The target is a bacterial YgiT-type zinc finger domain-containing protein, or possibly one domain of it. The site of interest combines a helical stretch with neighboring strands and loops, and it offers both nonpolar and acidic side chains.

Target sequence: MTTNFRQETFIEQNVTYTLEFDGKFFIIENVPARVCQETGESLFSPETVERIQEIIWQNKSPKRVIKTPVY

The binder was a nanobody (VHH) that began as: EVQLVESGGGLVQAGGSLRLSCAASGFTFRYYMMGWYRQAPGKQRVVVASILISGSTHYSNSVKGRFTISRDNAKNTVYLQMNSLKPEDTAVYYCAKEKISAGEGSSGGGTYWGQGTQVTVSS

Predicted starting complex, target first:
Amino acid sequence: MTTNFRQETFIEQNVTYTLEFDGKFFIIENVPARVCQETGESLFSPETVERIQEIIWQNKSPKRVIKTPVY
Amino acid sequence: EVQLVESGGGLVQAGGSLRLSCAASGFTFRYYMMGWYRQAPGKQRVVVASILISGSTHYSNSVKGRFTISRDNAKNTVYLQMNSLKPEDTAVYYCAKEKISAGEGSSGGGTYWGQGTQVTVSS
């Protein structure tokens, strides 16, 4: 049920999440989130957070690697 | 506001043990991955151990089998039990609150660090 209370609308969608952990940068695609349409804020379930945390520690084989400039 | 206060560091002989504690406040502790990092003189700060919101633990290869991270969500405290200490473990040890959290909007922000506690292992 969508509510307009406080003019915030959340929808479920997949997002790309990026983070730095221990000097390494990760891009995690297709992360399920609830996203505020007004602010762009993403909320993640405990299960999703746990999965991200396991990915960054286990160093699973990435589906691809990209080069990015450093300034 | 977020506060992380480490204690339990000190001077110990090689082969000895120490237990570090980190008292946390200013956030919903059980929702965050917590960790211990260390910084040896002239080196970058590196992760030693992490404990996930589920309680699962991970360790760097250099400390596996010797160090144990744990948490007490009722006391908002994370611990590091360090056994079989070596001179190479000499460093400032930092408690860390990691970025991502469950159930809260956690955009922005990075790892929060405590002030650190010195551990010195003599040969």

Residues are numbered sequentially along each chain, not by an antibody scheme. All structures and binding outcomes described here were computed, and none was measured. The starting nanobody could not be placed on the target with confidence, so it had no contacts to assign.

The first variant combined Ser50→Tyr/Ile53→Gln/Gly103→Phe/Gly105→Asn, two mutations in the binder's CDR2 and two in its CDR3. It was disfavored by the calculation relative to the start, and it too lacked a reliable binding mode. No contacts were available to explain the result, and the starting sequence was kept.

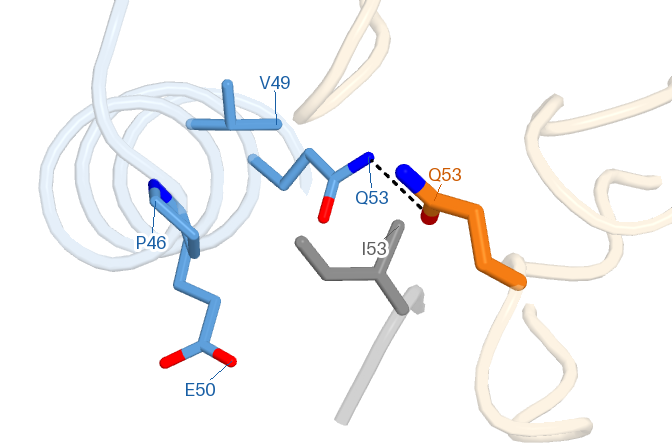
Ile53→Gln is shown with the old side chain in gray, the new one in orange, and target Pro46, Val49, Glu50 and Gln53 in blue. These views use one predicted model apiece and draw its polar contacts as dashes; the text goes by what most predictions agree on, which may be fewer bonds.

Gly103→Ser gave a small polar side chain to a CDR3 position with no defined partner. The mutation was predicted to be neutral. The nanobody's placement remained uncertain, and serine was not adopted.

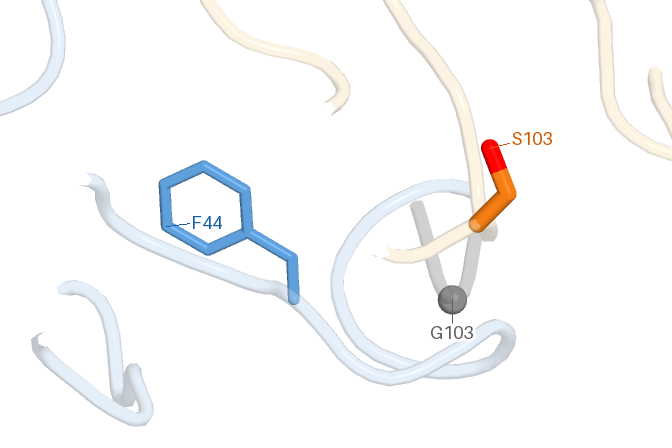
Gly103→Ser is shown beside target Phe44.

Gly103→Tyr put a large aromatic residue at the same position. The modelled interface improved, and the nanobody now took up a defined pose. Tyr103 packed against target Pro46 and made a backbone-to-backbone hydrogen bond with target Phe44. Aromatic rings often stack well on proline, so the tyrosine probably supplied an anchor that glycine and serine could not. This became the best design so far.

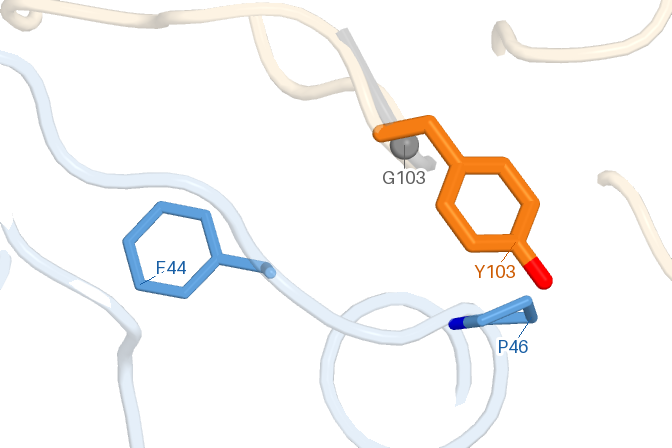
Gly103→Tyr is shown with target Phe44 and Pro46.

Ala102→Leu enlarged the adjacent CDR3 residue, which also rested on target Pro46. The change was computed to be unfavorable and was dropped. The defined pose disappeared, perhaps because the loop, as it then sat, had little room for a bigger side chain.

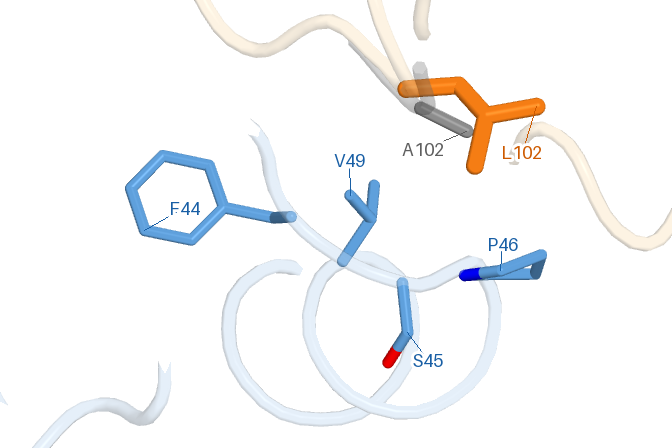
Ala102→Leu is shown with target Phe44, Ser45, Pro46 and Val49.

Met33→Asp/Ser50→Ala/Tyr59→Met/Gly108→Gln reached into all three CDRs. Met33 in CDR1 had lain against target Phe21 and Gln53. In CDR2, Ser50 had packed against and hydrogen-bonded to target Trp57, which Tyr59 only grazed, while Gly108 in CDR3 had no consistent partner. The modelled interface deteriorated sharply, leaving no dependable pose, and the set was discarded. Losing the serine hydroxyl or putting a charge beside a phenyl ring could each be costly, but their effects could not be separated.

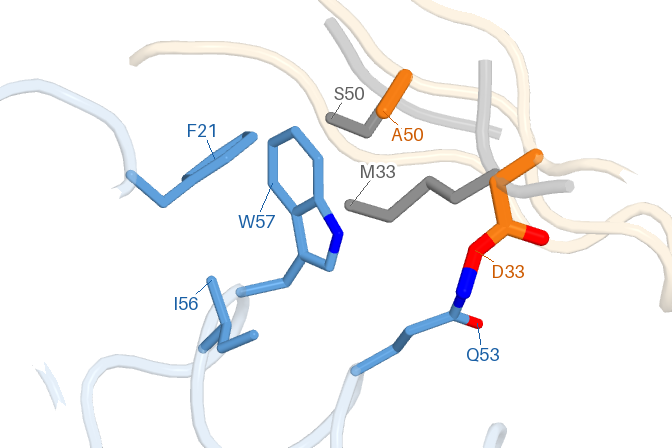
Met33→Asp and Ser50→Ala are shown with target Phe21, Gln53, Ile56 and Trp57.

Ser50→Thr/Ile53→Leu/Ser101→Phe/Tyr103→Glu altered the serine at target Trp57 and the tyrosine at target Pro46. It also replaced Ile53, which lay on target Pro46 and Val49, and CDR3 Ser101, which brushed target Phe44 and Val49. The combination was predicted to be strongly deleterious and was not kept. No clear placement survived. Glutamate seems a poor substitute for a ring against proline, although any of the four mutations may have contributed.

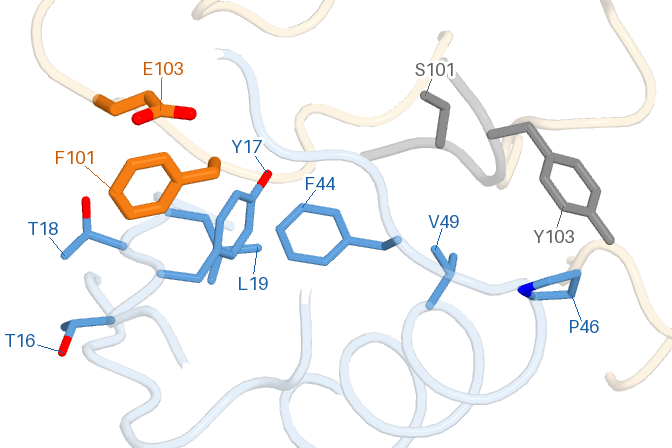
Ser101→Phe and Tyr103→Glu are laid onto the earlier design's pose, near target Tyr17, Leu19, Phe44, Pro46 and Val49.

Ala102→Phe offered an aromatic ring in place of the methyl group next to target Pro46. The calculation disfavored it, and alanine stayed. As with leucine, the pose became uncertain, suggesting that extra bulk was hard to accommodate in this version of the binder.

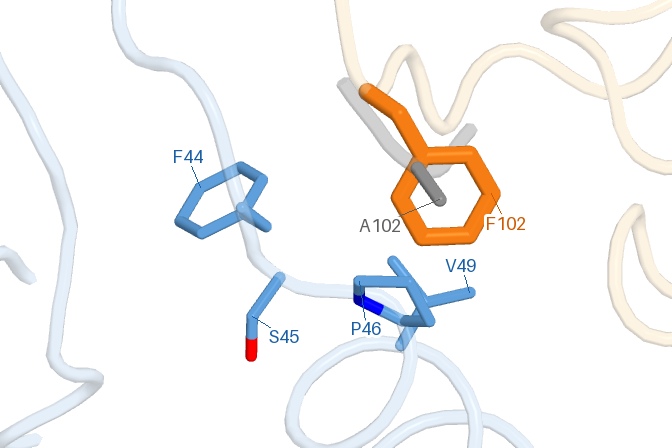
Ala102→Phe is shown among target Phe44, Ser45, Pro46 and Val49.

Ser56→Asn lengthened a CDR2 residue that only just reached target Glu50 and Glu54. The predicted effect was neutral. Asn56 formed a hydrogen bond to target Glu50, while binder Ile100 gained packing with target Leu19 and lost it with target Tyr17 and Ile52. These shifts may have offset one another, and an exposed hydrogen bond often gains little because it replaces bonds to water. The best design so far was unchanged.

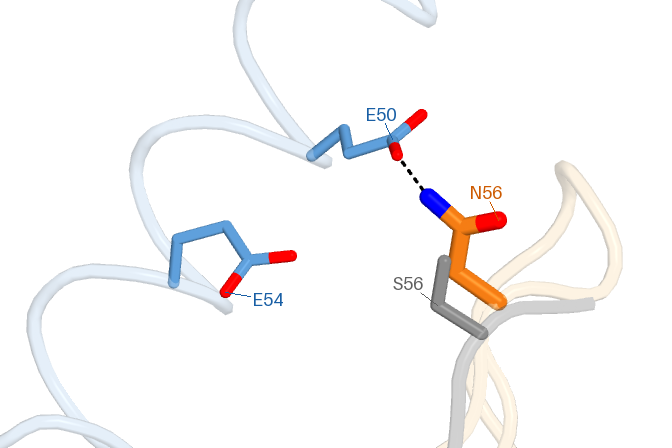
Ser56→Asn is shown with target Glu50 and Glu54.

His58→Tyr/Glu98→Asp/Lys99→Arg/Ala102→Gly changed four contacting residues. His58 in CDR2 had hydrogen-bonded to target Glu54 and leaned on target Trp57. In CDR3, Glu98 had touched target Phe21, Lys99 had bonded to the backbone of target Thr18, and Ala102 had met target Pro46. The variant was computed to be highly unfavorable and was set aside with no trustworthy pose. Even conservative swaps alter a side chain's reach, which may have disturbed several contacts at once.

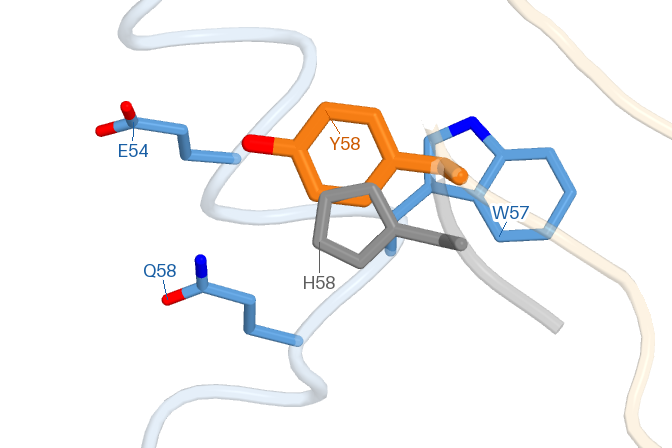
His58→Tyr is shown with target Glu54, Trp57 and Gln58.

Ile53→Val/His58→Tyr/Ser101→Pro/Ala102→Gly shortened two side chains that met target Pro46, replaced the histidine at target Glu54 and Trp57, and put proline where serine had skimmed target Phe44 and Val49. The modelled interface deteriorated, and none of these mutations was retained. The binding mode was unresolved, so reduced packing, a lost histidine bond and a constrained backbone all remained possible causes.

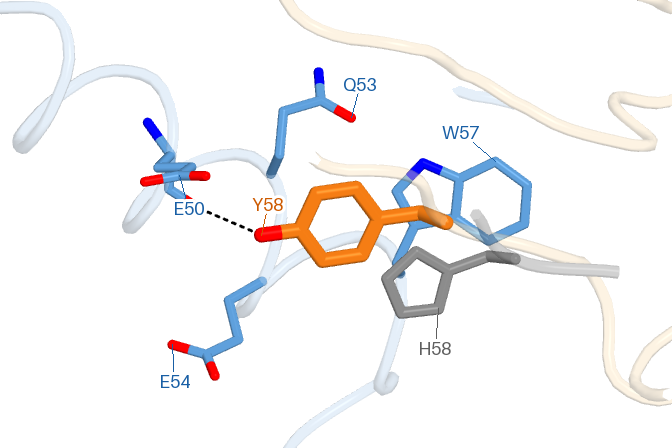
His58→Tyr is shown near target Glu50, Gln53, Glu54 and Trp57.

Ile53→Lys/Tyr59→Met/Ser101→Val/Ala102→Trp changed three residues around target Phe44, Pro46 and Val49, plus the tyrosine at the edge of target Trp57. It was strongly disfavored by the calculation and went no further. The nanobody could no longer be placed reliably. A charge on the nonpolar patch and crowding in CDR3 were plausible reasons, though neither was isolated here.

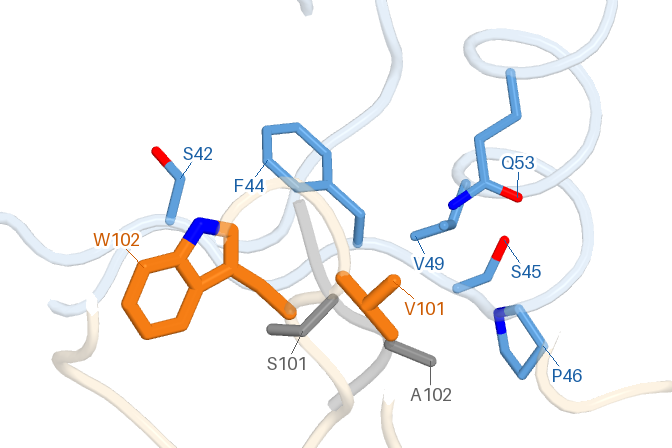
Ala102→Trp and Ser101→Val are shown with target Ser42, Phe44, Pro46 and Val49.

Tyr103→Ile exchanged the aromatic residue at target Phe44 and Pro46 for a branched aliphatic one. This was predicted to be deleterious, so tyrosine remained. The pose was lost even though isoleucine has the same backbone groups for hydrogen bonding. Hydrophobicity alone therefore seemed insufficient, and tyrosine's flat ring or its hydroxyl probably mattered.

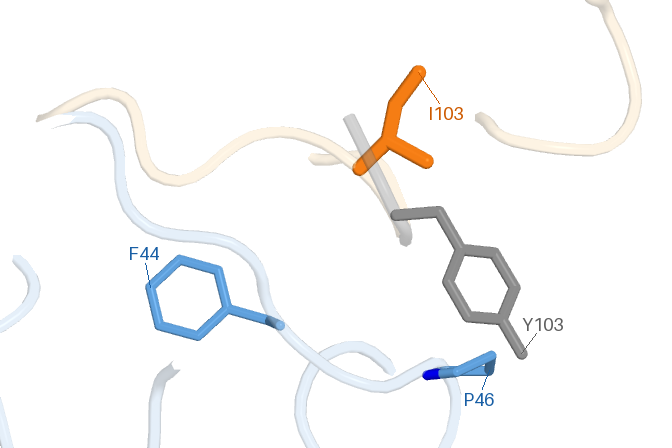
Tyr103→Ile is shown beside target Phe44 and Pro46.

Ala102→Tyr placed a hydroxyl-bearing ring where alanine met target Pro46. It was computed to be unfavorable and was not adopted. The variant had no settled pose, echoing leucine and phenylalanine and again suggesting limited room in this sequence background.

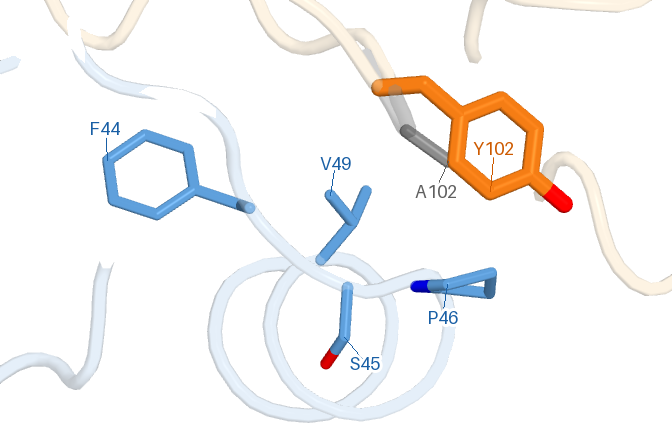
Ala102→Tyr is shown with target Phe44, Ser45, Pro46 and Val49.

Ser50→Ile/Leu52→Met/Ser56→Ile/Tyr103→Glu mainly affected the CDR2 face along the target helix. Ser50 had bonded to target Trp57, Leu52 had packed against target Glu50, Gln53 and Glu54, Ser56 had lightly touched both glutamates, and Tyr103 had covered target Pro46. The modelled interface deteriorated greatly, with no credible placement, and the variant was rejected. It removed hydroxyls from a largely polar face and also gave up Tyr103, either of which might account for the loss.

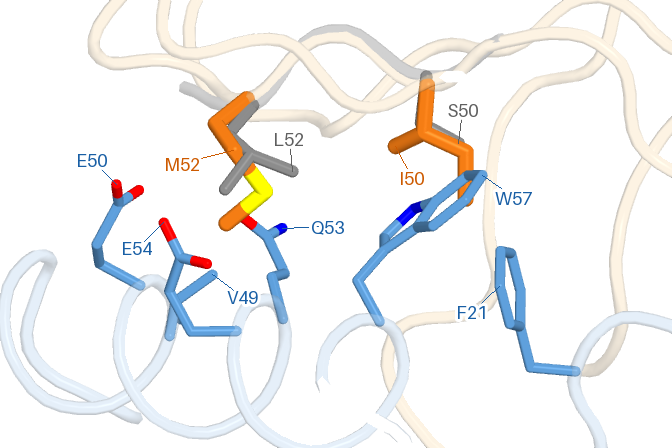
Leu52→Met and Ser50→Ile are laid onto the earlier design's pose, near target Glu50, Gln53, Glu54 and Trp57.

Tyr59→Arg introduced a positive charge at a CDR2 position in marginal contact with target Trp57. The calculation was indifferent to it. Arginine likewise only grazed the tryptophan, which suggests a peripheral position, and Tyr59 was kept.

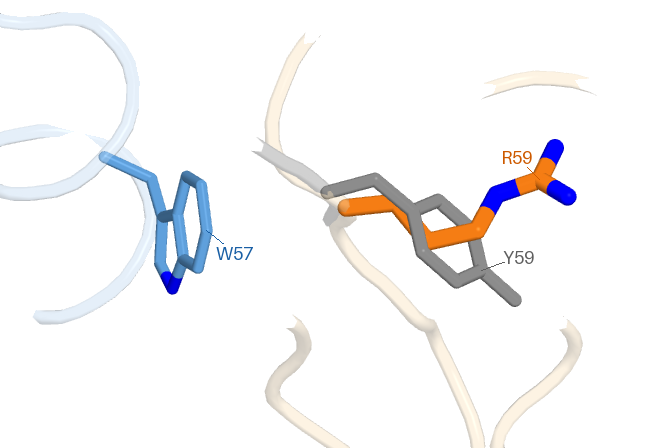
Tyr59→Arg is shown next to target Trp57.

Met33→Asn/Leu52→Thr/Ser56→Asn/Ser101→Gly replaced the methionine at target Phe21 and Gln53 and the leucine at target Glu50, Gln53 and Glu54. It also changed two lightly engaged serines, Ser56 near the glutamates and Ser101 near target Phe44 and Val49. The set was strongly favored by the calculation and became the best design so far.

Asn33 now hydrogen-bonded to target Gln53. Thr52 and Asn56 both bonded to target Glu50, and Thr52 also packed against target Glu50 and Gln53. Gly101 kept the same faint contacts, while binder Glu98 lost its contact with target Phe21. Short polar side chains probably matched this polar part of the helix better than methionine and leucine had, and glycine may have relaxed CDR3. Ser56→Asn had been neutral alone, so the gain required at least one of the other changes, but none could be credited individually.

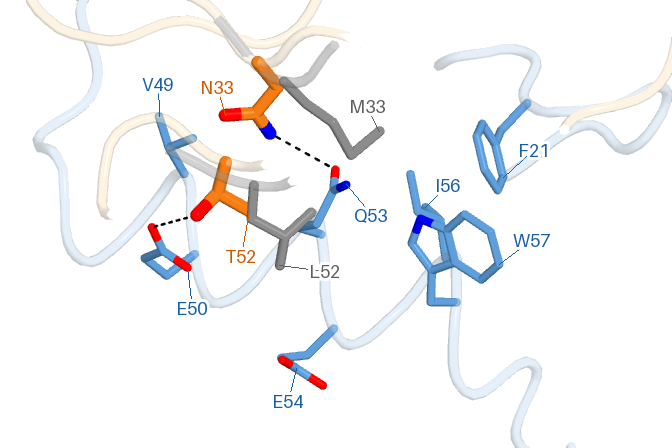
Leu52→Thr and Met33→Asn are shown with target Phe21, Glu50, Gln53, Glu54 and Trp57.

Ala102→Phe was then made in this new background, where alanine still rested on target Pro46. The mutation was predicted to be beneficial and was carried forward. Phe102 packed against target Leu43 and took over the backbone hydrogen bond to target Phe44 from Tyr103. The tyrosine now packed against target Glu41 and Leu43 and hydrogen-bonded to Glu41. Elsewhere, binder Ile53 lost contact with target Pro46, and binder Ser54 lost a hydrogen bond to target Glu50.

CDR3 thus appeared to have shifted by one residue along the target, giving both rings a surface to cover. The same mutation had been disfavored earlier, so its value depended on the four intervening changes. Flexibility from the adjacent Gly101 is an appealing explanation, but it was not tested separately.

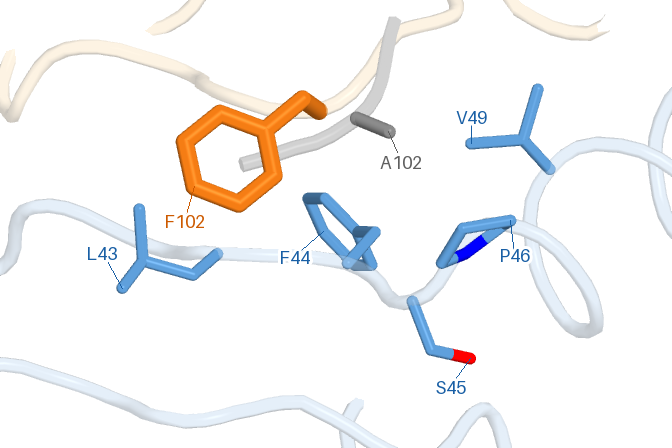
Ala102→Phe is shown with target Leu43, Phe44, Ser45, Pro46 and Val49.

Asn56→Asp turned the amide that bonded to target Glu50 into a carboxylate of nearly the same shape. The change was computed to be highly unfavorable, and asparagine was retained. No reliable pose remained. Charged aspartate cannot donate that hydrogen bond, and it was probably repelled by target Glu50 and nearby Glu54, whereas uncharged serine and asparagine had both been tolerated.

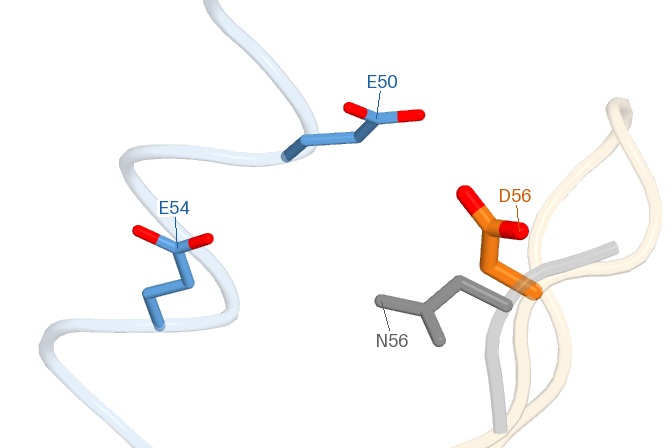
Asn56→Asp is shown with target Glu50 and Glu54.

The best design overall carried Met33→Asn/Leu52→Thr/Ser56→Asn/Ser101→Gly/Ala102→Phe/Gly103→Tyr. The calculation favored it greatly over the start and predicted its interface with confidence.

Final sequence: EVQLVESGGGLVQAGGSLRLSCAASGFTFRYYNMGWYRQAPGKQRVVVASITISGNTHYSNSVKGRFTISRDNAKNTVYLQMNSLKPEDTAVYYCAKEKIGFYEGSSGGGTYWGQGTQVTVSS

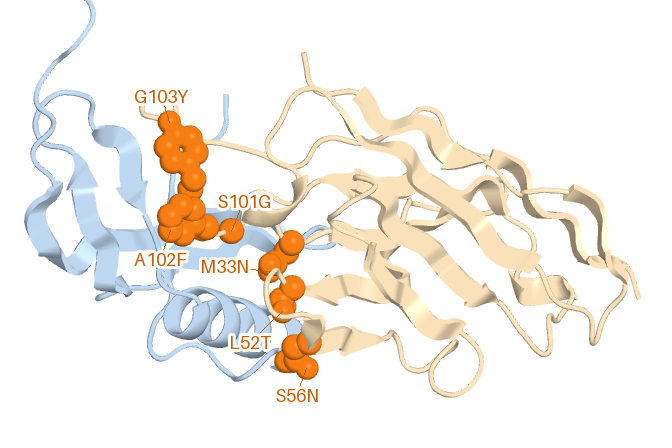
The whole final complex is shown with the target in pale blue, the binder in pale orange, and side chains that differ from the start as orange spheres.

Along the target helix, the predictions favor compact, uncharged hydrogen-bonding residues on the binder: Asn33 for target Gln53, Thr52 and Asn56 for target Glu50, and Ser50 for target Trp57. Binder His58 bonds to target Glu54 and joins framework Val47 around the tryptophan, with Val47 also meeting target Phe21 and Asp22. Aliphatic side chains cover the nonpolar patch, with Ile53 on target Val49 and Ile100 on target Tyr17, Leu19, Val49 and Ile52, while Lys99 reaches the backbone of target Thr18. Apart from position 56, these preferences rest on modelled contacts and grouped mutations rather than single changes.

Against target residues 40 to 44, the predictions favor a CDR3 that pairs backbone to backbone, through binder Phe102 with target Phe44 and binder Glu104 with target Ser42, and that lays the rings of Phe102 and Tyr103 over target Leu43. They argue against a negative charge at binder position 56, against small or aliphatic replacements for Tyr103, and against bulk at position 102 without the accompanying set of Asn33, Thr52, Asn56 and Gly101.